# Designing a nanobody against an ANR family regulator

The target is an ANR family transcriptional regulator from Pasteurellaceae: MNKNINNFNRFKYYSEQAAKNERCGELQDAKEQWAIAELNAPGVKNREWCKYRAKFCERVLSKPF

The starting nanobody, numbered sequentially and not by an antibody scheme: DVQLVESGGGSVQAGGSLRLSCAASGKGFTILKMGWFRQAPGKEREGVAAGLASSGRTYYADSVKGRFTVSLDNAENTVYLQMNSLKPEDTALYYCAAIVPHSSGGYTTDFYQYWGQGTQVTVSS

Predicted starting complex, target first:
């Protein structure tokens, strides 16, 4: 196993968990996990995607319309 | 993709009631939130009521609170709008809309991604 595939690949872990929770409608958990994935994102594109998904989850939970 | 089909619109006298239904059909997505919007001639579309699928939390425009009730049947992917004590100013084309999880990949700025064709509600005095 190389150092890039160890038990702490946090971006992969949290982004996959966030996506699963979003698909299941567990939006509070998904939001939190997207935020953790953002902090661990390997590049700007992945970071912005995580930020966008976390914002989406928050909007669904908090905005009436 | 998700398709939304509204029903239950019609004409009633002021003080009357109507019940709108909107059934969602499609593949592979959970409905996160469903809502009702309306647009009267010459006016901007406005939100009326919405329901969050996960908790059953409901949201209402101030103009309809106490008169309209939204409910969501998760098993049937159907949202209802019970409209009581209808007033002429409730006359509008009523649209059903839905929010689903986004699949991996693309970005979108649209909040409600799917919309029905609308059902007319007319309230006469």
């Amino acid at each position: 196993m190389n150092k890039n595939i160890n038990n702490f690949n946090r971006f992969k872990y949290y982004s996959e968990q966030a996506a699963k929770n979003e698909r299941c409608g567990e939006l509070q958990d998904a939001k939190e996990q997207w935020a953790i994935a953002e902090l661990n994102a390997p590049g700007v594109k992945n970071r912005e995607w995580c930020k966008y998904r976390a914002k989406f989850c928050e909007r669904v939970l908090s905005k009436p319309f | 993709d998700v398709q939304l089909v509204e029903s239950g619109g019609g004409s009633v006298q002021a003080g009357g009631s109507l019940r709108l239904s909107c059934a969602a059909s499609g593949k592979g997505f959970t409905i996160l939130k469903m809502g009702w919007f309306r647009q009267a001639p010459g006016k901007e579309r406005e939100g009326v009521a919405a329901g969050l699928a996960s908790s059953g939390r409901t949201y209402y425009a101030d103009s309809v609170k106490g008169r309209f009730t939204v409910s969501l049947d998760n098993a049937e992917n159907t949202v209802y709008l019970q409209m009581n004590s209808l007033k002429p100013e409730d006359t509008a084309l009523y649209y059903c809309a839905a929010i689903v999880p986004h699949s991996s990949g693309g970005y979108t700025t649209d909040f409600y991604q799917y919309w029905g064709q609308g059902t007319q509600v007319t309230v006469s005095s």

All structures and binding changes here come from a model's prediction of each variant's interface, not from measurement.

## Round 1

What happens when the binder's leucine 32 changes to proline and histidine 102 to asparagine?

Predicted binding is weaker. In CDR1, Leu32 rests against the target's Leu27 and Phe56, whereas proline reaches only Leu27. In CDR3, Asn102 trades contact with target Arg53 for a backbone hydrogen bond to Glu22. New contacts from binder Thr30 and Ser54 apparently do not compensate, and the starting design remains the current lead.

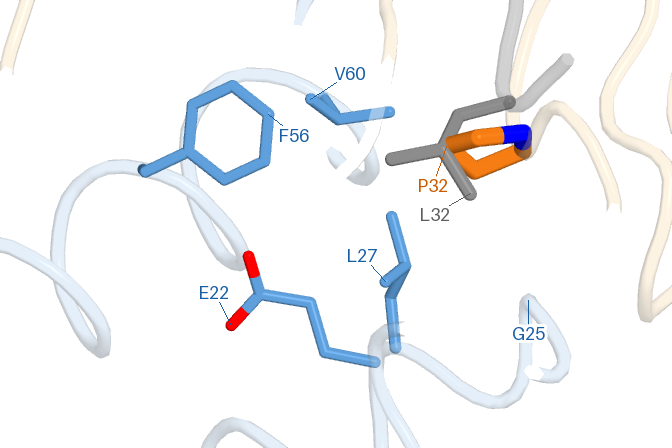
Leucine 32 to proline, with the old side chain gray, the new one orange, and target residues including Leu27 and Phe56 blue. Throughout, dashed lines are the polar contacts of just the one model drawn; only those that persist from model to model count as bonds in the text.

## Round 2

How does leucine 52 to valine, in CDR2, affect the complex?

It is predicted to destabilize it. Leu52 grazes the target's Val60 and Leu61, and the shorter valine grazes only Val60. Although binder Ser54 gains a hydrogen bond to the target's Gly25 backbone, the result suggests that leucine's extra reach is useful.

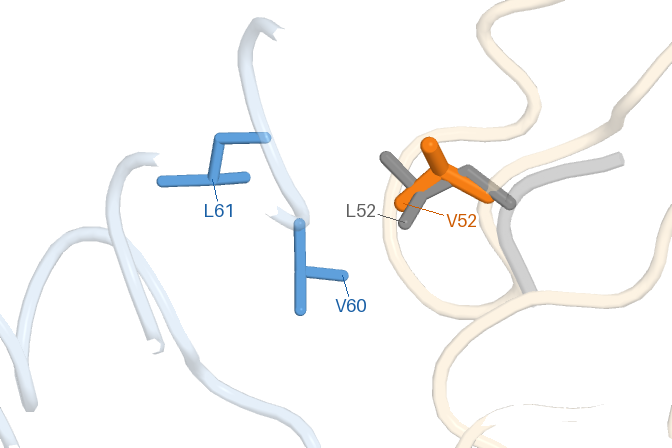
Leucine 52 to valine, beside target Val60 and Leu61.

## Round 3

What does leucine 32 to phenylalanine do?

This variant comes out far behind in the prediction. Leucine sits against the target's Leu27 and Phe56, but with phenylalanine the model cannot place the binder reliably. Both side chains are hydrophobic, so the rigid ring's size or shape may be the problem.

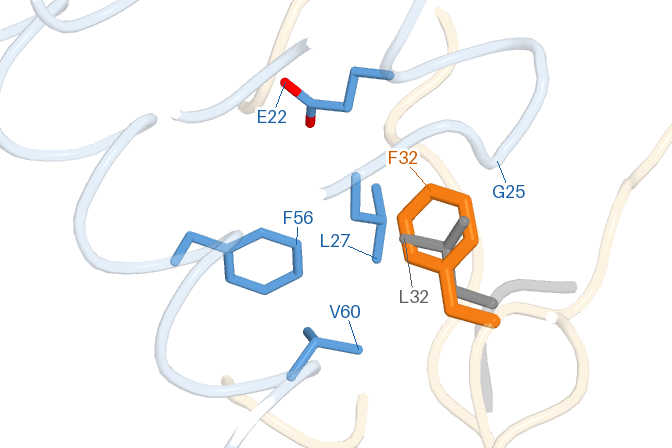
Leucine 32 to phenylalanine, near target Leu27, Phe56 and Val60.

## Round 4

How does leucine 32 to methionine fare together with tyrosine 107 to lysine?

The pair is less likely to bind, by the model. Met32 keeps the target's Leu27 and Phe56 and adds Glu22 and Val60. In CDR3, Lys107 loses tyrosine's contact with target Tyr52, which binder Thr108 picks up. Touching more residues evidently does not guarantee a better design, though either mutation could be responsible.

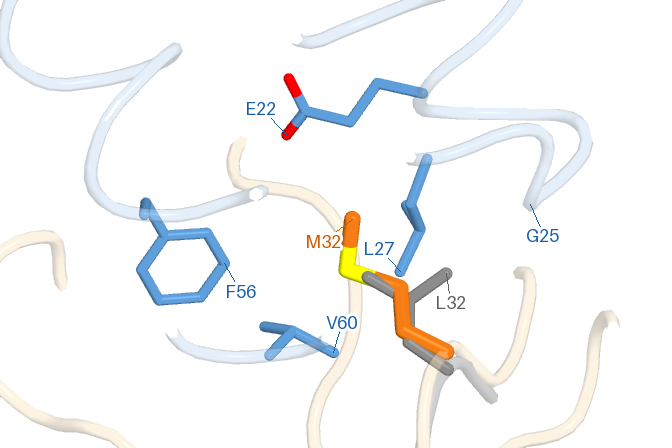
Leucine 32 to methionine, among target Glu22, Leu27, Phe56 and Val60.

## Round 5

What follows from isoleucine 99 to tryptophan and histidine 102 to isoleucine?

Predicted binding is much weaker. In the current lead, Ile99 in CDR3 lies against the target's Phe56 and Val60, and His102 against Arg53. The variant has no dependable modelled arrangement. Tryptophan may crowd that hydrophobic patch, but its effect cannot be separated from that of Ile102.

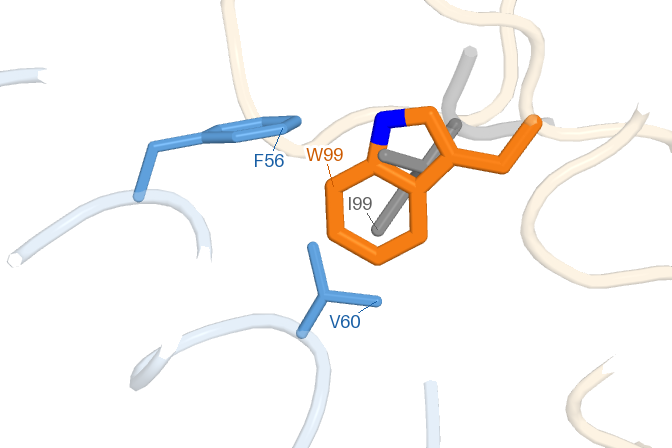
Isoleucine 99 to tryptophan, facing target Phe56 and Val60.

## Round 6

Where do lysine 33 to arginine and glutamine 113 to aspartate leave the design?

They put it far behind in the prediction. Lys33, in CDR1, hydrogen-bonds to the backbone of target Val60 and Lys63 and leans on Val60. Arginine retains all this and also bonds to and touches Pro64. Asp113, in CDR3, loses only a faint contact with target Phe56. These contacts do not explain so large a drop.

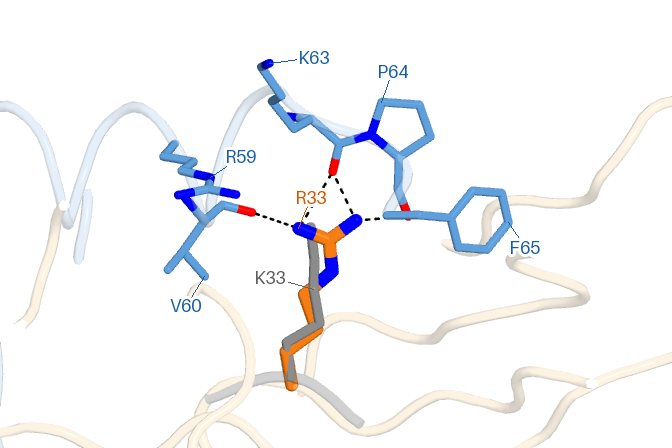
Lysine 33 to arginine, near target Val60, Lys63 and Pro64.

## Round 7

What is the effect of threonine 30 to isoleucine with tyrosine 59 to isoleucine?

Together they are predicted to destabilize the complex. In CDR1, Thr30's hydrogen bond to the target's Arg23 backbone gives way to nonpolar contact with Arg23 and Cys24. In CDR2, Ile59 keeps target Pro64 and adds Phe65, but loses tyrosine's bond to the Leu61 backbone. Removing the hydroxyl groups without replacing their bonds may be the cost.

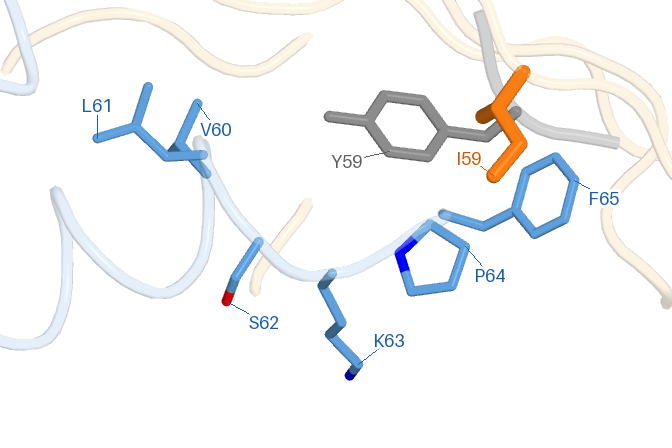
Tyrosine 59 to isoleucine, beside target Leu61, Pro64 and Phe65.

## Round 8

How does the binder respond to leucine 32 to glutamine and tyrosine 107 to leucine?

By the model, it is much less likely to bind. Gln32 hydrogen-bonds to the target's Glu22 backbone and keeps Leu27, but leaves Phe56. Leu107 touches target Trp49 as well as Tyr52, while binder Pro101 loses Glu22. A polar amide may suit leucine's hydrophobic site poorly, although this pair does not isolate it.

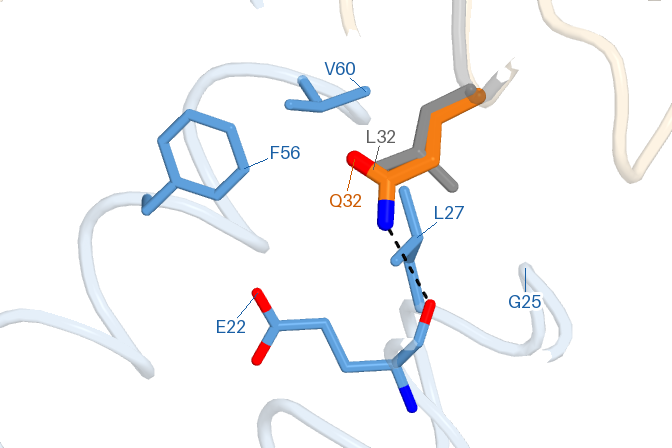
Leucine 32 to glutamine, near target Glu22, Leu27 and Phe56.

## Round 9

What does tyrosine 59 to glycine do?

It comes out ahead in the prediction and becomes the current lead. Tyr59's bond to the target's Leu61 backbone disappears, and glycine merely brushes Pro64 and Phe65. However, binder Arg57 now bonds to that same backbone. Binder Phe111 gains target Phe56, while it and framework Phe37 lose Phe65. Removing the side chain may let neighbors settle in a way that the bulkier isoleucine of round 7 does not.

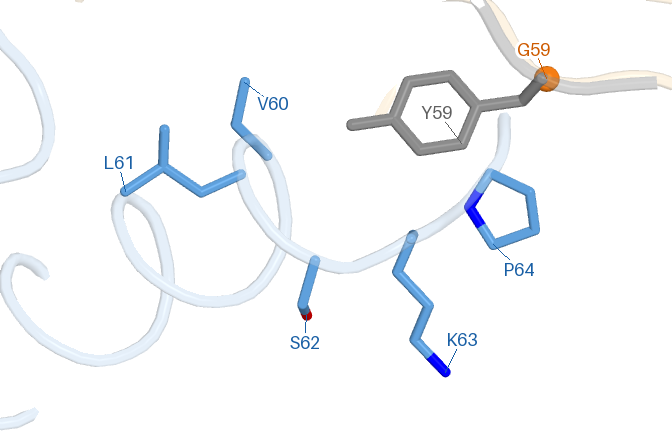
Tyrosine 59 to glycine, beside target Leu61 and Pro64.

## Round 10

With Gly59 carried forward, how do alanine 50 to valine and leucine 52 to valine fare?

Predicted binding is weaker. In CDR2, Val50 touches the target's Phe65 just as alanine does. Leu52 sits firmly against target Val60 in the current lead, and valine hardly reaches it. This echoes round 2, although Val50 may also contribute.

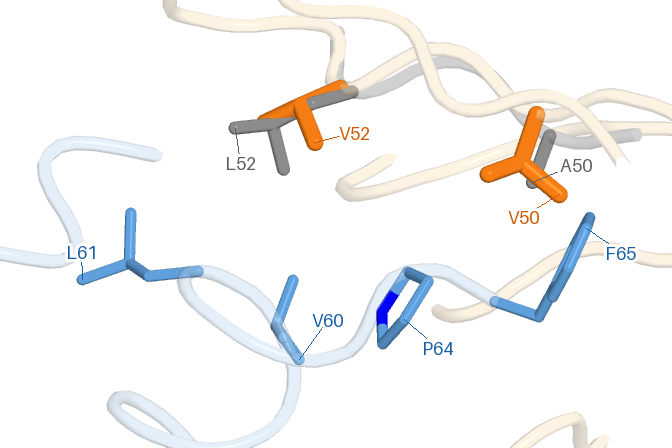
Alanine 50 to valine and leucine 52 to valine, near target Val60 and Phe65.

## Round 11

What comes of lysine 33 to leucine?

The mutation is predicted to destabilize the complex severely, and the model finds no trustworthy docking. Leucine has no side-chain donor to replace lysine's hydrogen bonds to the backbone of target Val60 and Lys63. A helix ends here, and its exposed carbonyls plausibly welcome lysine's positive tip.

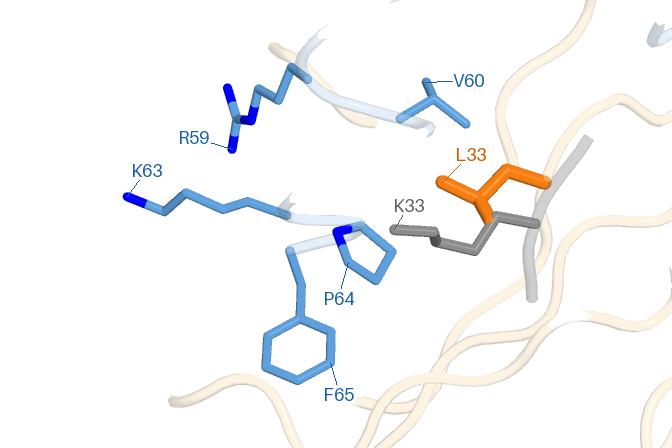
Lysine 33 to leucine, near target Val60 and Lys63.

## Round 12

What happens with histidine 102 to leucine and tyrosine 107 to glycine?

Predicted binding is stronger, and both mutations enter the current lead. Before the change, His102 touches the target's Trp49 and Arg53 and makes a backbone hydrogen bond to Glu22. Leucine keeps the bond but nestles against Ala19 and, presumably, the carbon stems of Glu22 and Arg23. Gly107 gives up tyrosine's contact with target Trp49 and only skims Tyr52. Better hydrophobic fit, a freer loop or both could account for the gain.

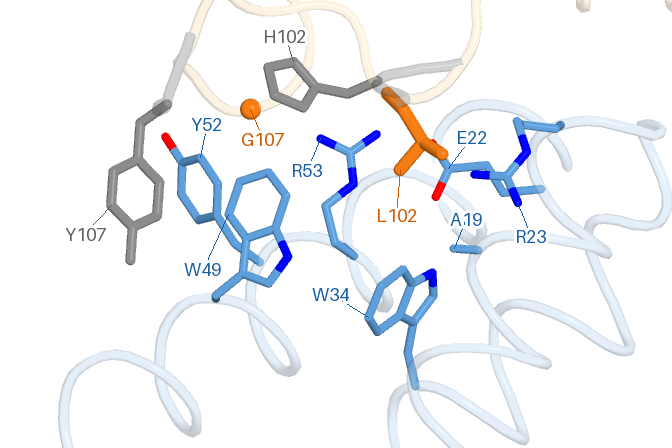
Histidine 102 to leucine and tyrosine 107 to glycine, with target Ala19, Glu22, Arg23, Trp49 and Tyr52.

## Round 13

How do alanine 50 to histidine and phenylalanine 111 to leucine compare with the current lead?

They come out behind in the prediction. His50 touches the target's Pro64 in addition to Phe65. Leu111, in CDR3, keeps target Phe56, Arg59 and Val60, though perhaps covering them less fully than a ring. Binder Ser54 and Tyr112 gain bonds to the target backbone, while Arg57 loses its bond to Leu61. The contacts leave the cause unclear.

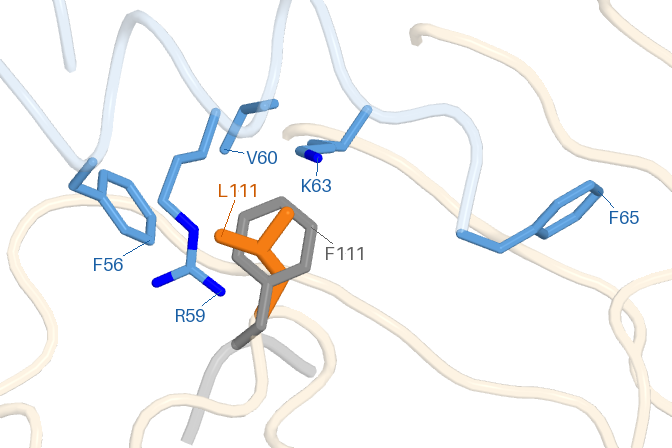
Phenylalanine 111 to leucine, against target Phe56, Arg59 and Val60.

## Round 14

What results from leucine 102 to phenylalanine and glycine 106 to lysine?

The variant is more likely to bind, by the model, and takes over as the current lead. Phe102 retains the target's Ala19, Glu22 and Arg23, including the backbone bond to Glu22. In CDR3, Lys106 lightly touches target Tyr52 where glycine has no lasting contact, and binder Ser103 gains Phe56. The ring may fill its site better, but the credit belongs to the pair.

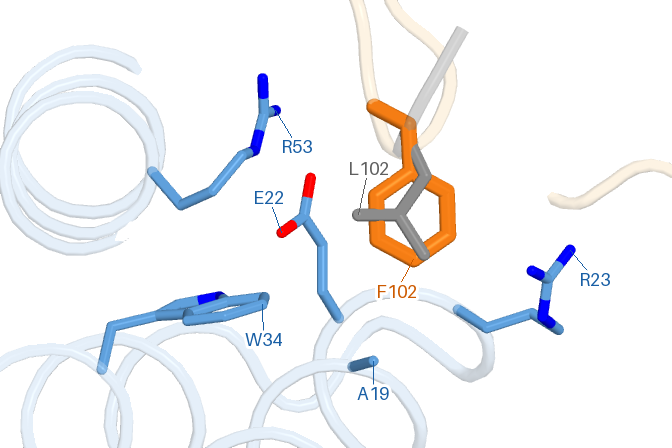
Leucine 102 to phenylalanine, beside target Ala19, Glu22 and Arg23.

## Round 15

What do isoleucine 99 to tyrosine and valine 100 to alanine do?

They leave the design far behind in the prediction, without a credible modelled complex. In the current lead, Ile99 contacts the target's Phe56 and Val60, while Val100 only grazes Phe56. As in round 5, a large ring at 99 may not fit, though again a second mutation clouds the cause.

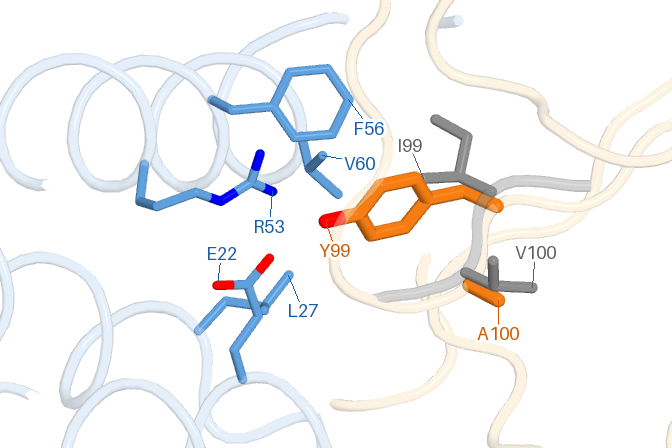
Isoleucine 99 to tyrosine and valine 100 to alanine, near target Phe56 and Val60.

## Round 16

What is the effect of arginine 57 to glycine with glycine 105 to tyrosine?

Predicted binding is essentially unchanged, so the current lead stays. In CDR2, Gly57 loses the bond to the target's Leu61 backbone. In CDR3, Tyr105 preserves glycine's backbone bond to target Tyr52, and binder Phe102 adds Arg53. Either Arg57's bond is dispensable here or the other changes offset its loss.

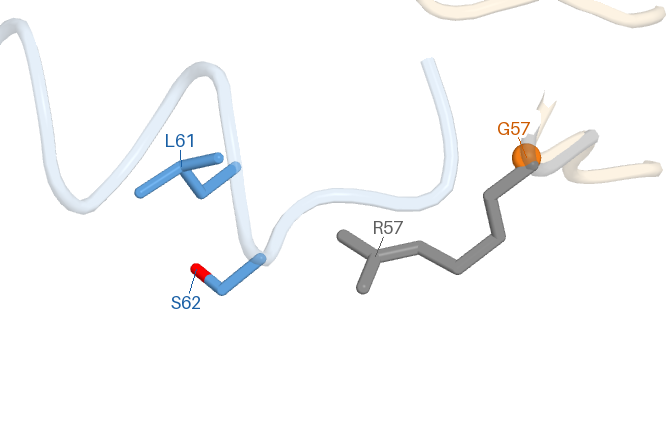
Arginine 57 to glycine, near target Leu61 and Ser62.

## Round 17

How do leucine 32 to tryptophan and phenylalanine 102 to glutamine turn out?

Predicted binding is far weaker. Trp32 keeps the target's Leu27 and Phe56, adds Val60 and Glu22, and bonds to the Glu22 backbone. Gln102, however, loses all steady contact with target Ala19, Glu22 and Arg23, and binder Pro101 loses Arg23. Vacating that site and crowding position 32 are both plausible causes.

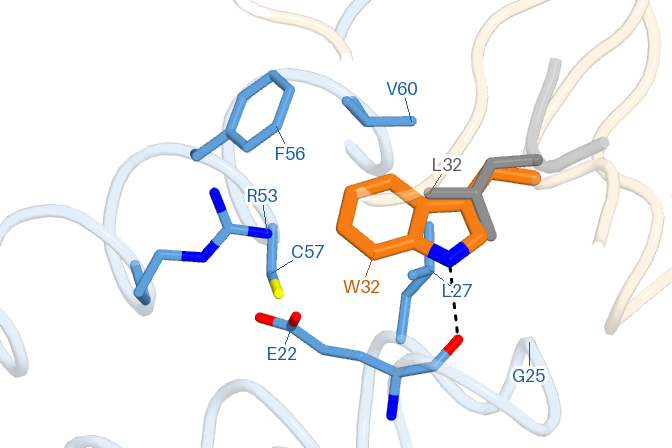
Leucine 32 to tryptophan, among target Glu22, Leu27, Phe56 and Val60.

## What this target wants from a binder

The best design is the one from round 14, carrying Gly59, Phe102, Lys106 and Gly107. It comes out far ahead of the start in the prediction, with a confidently modelled interface.

Its sequence is: DVQLVESGGGSVQAGGSLRLSCAASGKGFTILKMGWFRQAPGKEREGVAAGLASSGRTGYADSVKGRFTVSLDNAENTVYLQMNSLKPEDTALYYCAAIVPFSSGKGTTDFYQYWGQGTQVTVSS

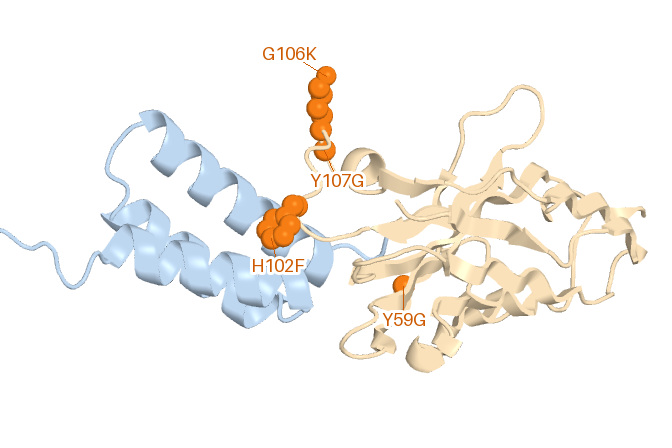
The final complex, with the target pale blue, the binder pale orange, and side chains that differ from the start as orange spheres.

The predictions favor medium-sized aliphatic side chains, binder Leu32 and Ile99, on the hydrophobic patch formed by target Leu27, Phe56 and Val60. Binder Phe111 adds a ring beside target Phe56, and Ala50 and Tyr112 meet Phe65. They also favor Lys33 for bonding to the backbone of target Val60 and Lys63, with Thr30 bonding to that of Arg23.

At binder position 102, phenylalanine or leucine appears to suit the target's Ala19, Glu22 and Arg23, although the evidence comes from paired mutations. Glycine is favored at 59, and Gly107 and Lys106 accompany predicted gains.

The predictions argue against aromatic rings at 32 or 99, leucine at 33, valine at 52 and, more tentatively, polar amides at 32 or 102. Extra contacts alone are a poor guide, since several variants gain them and still fall behind.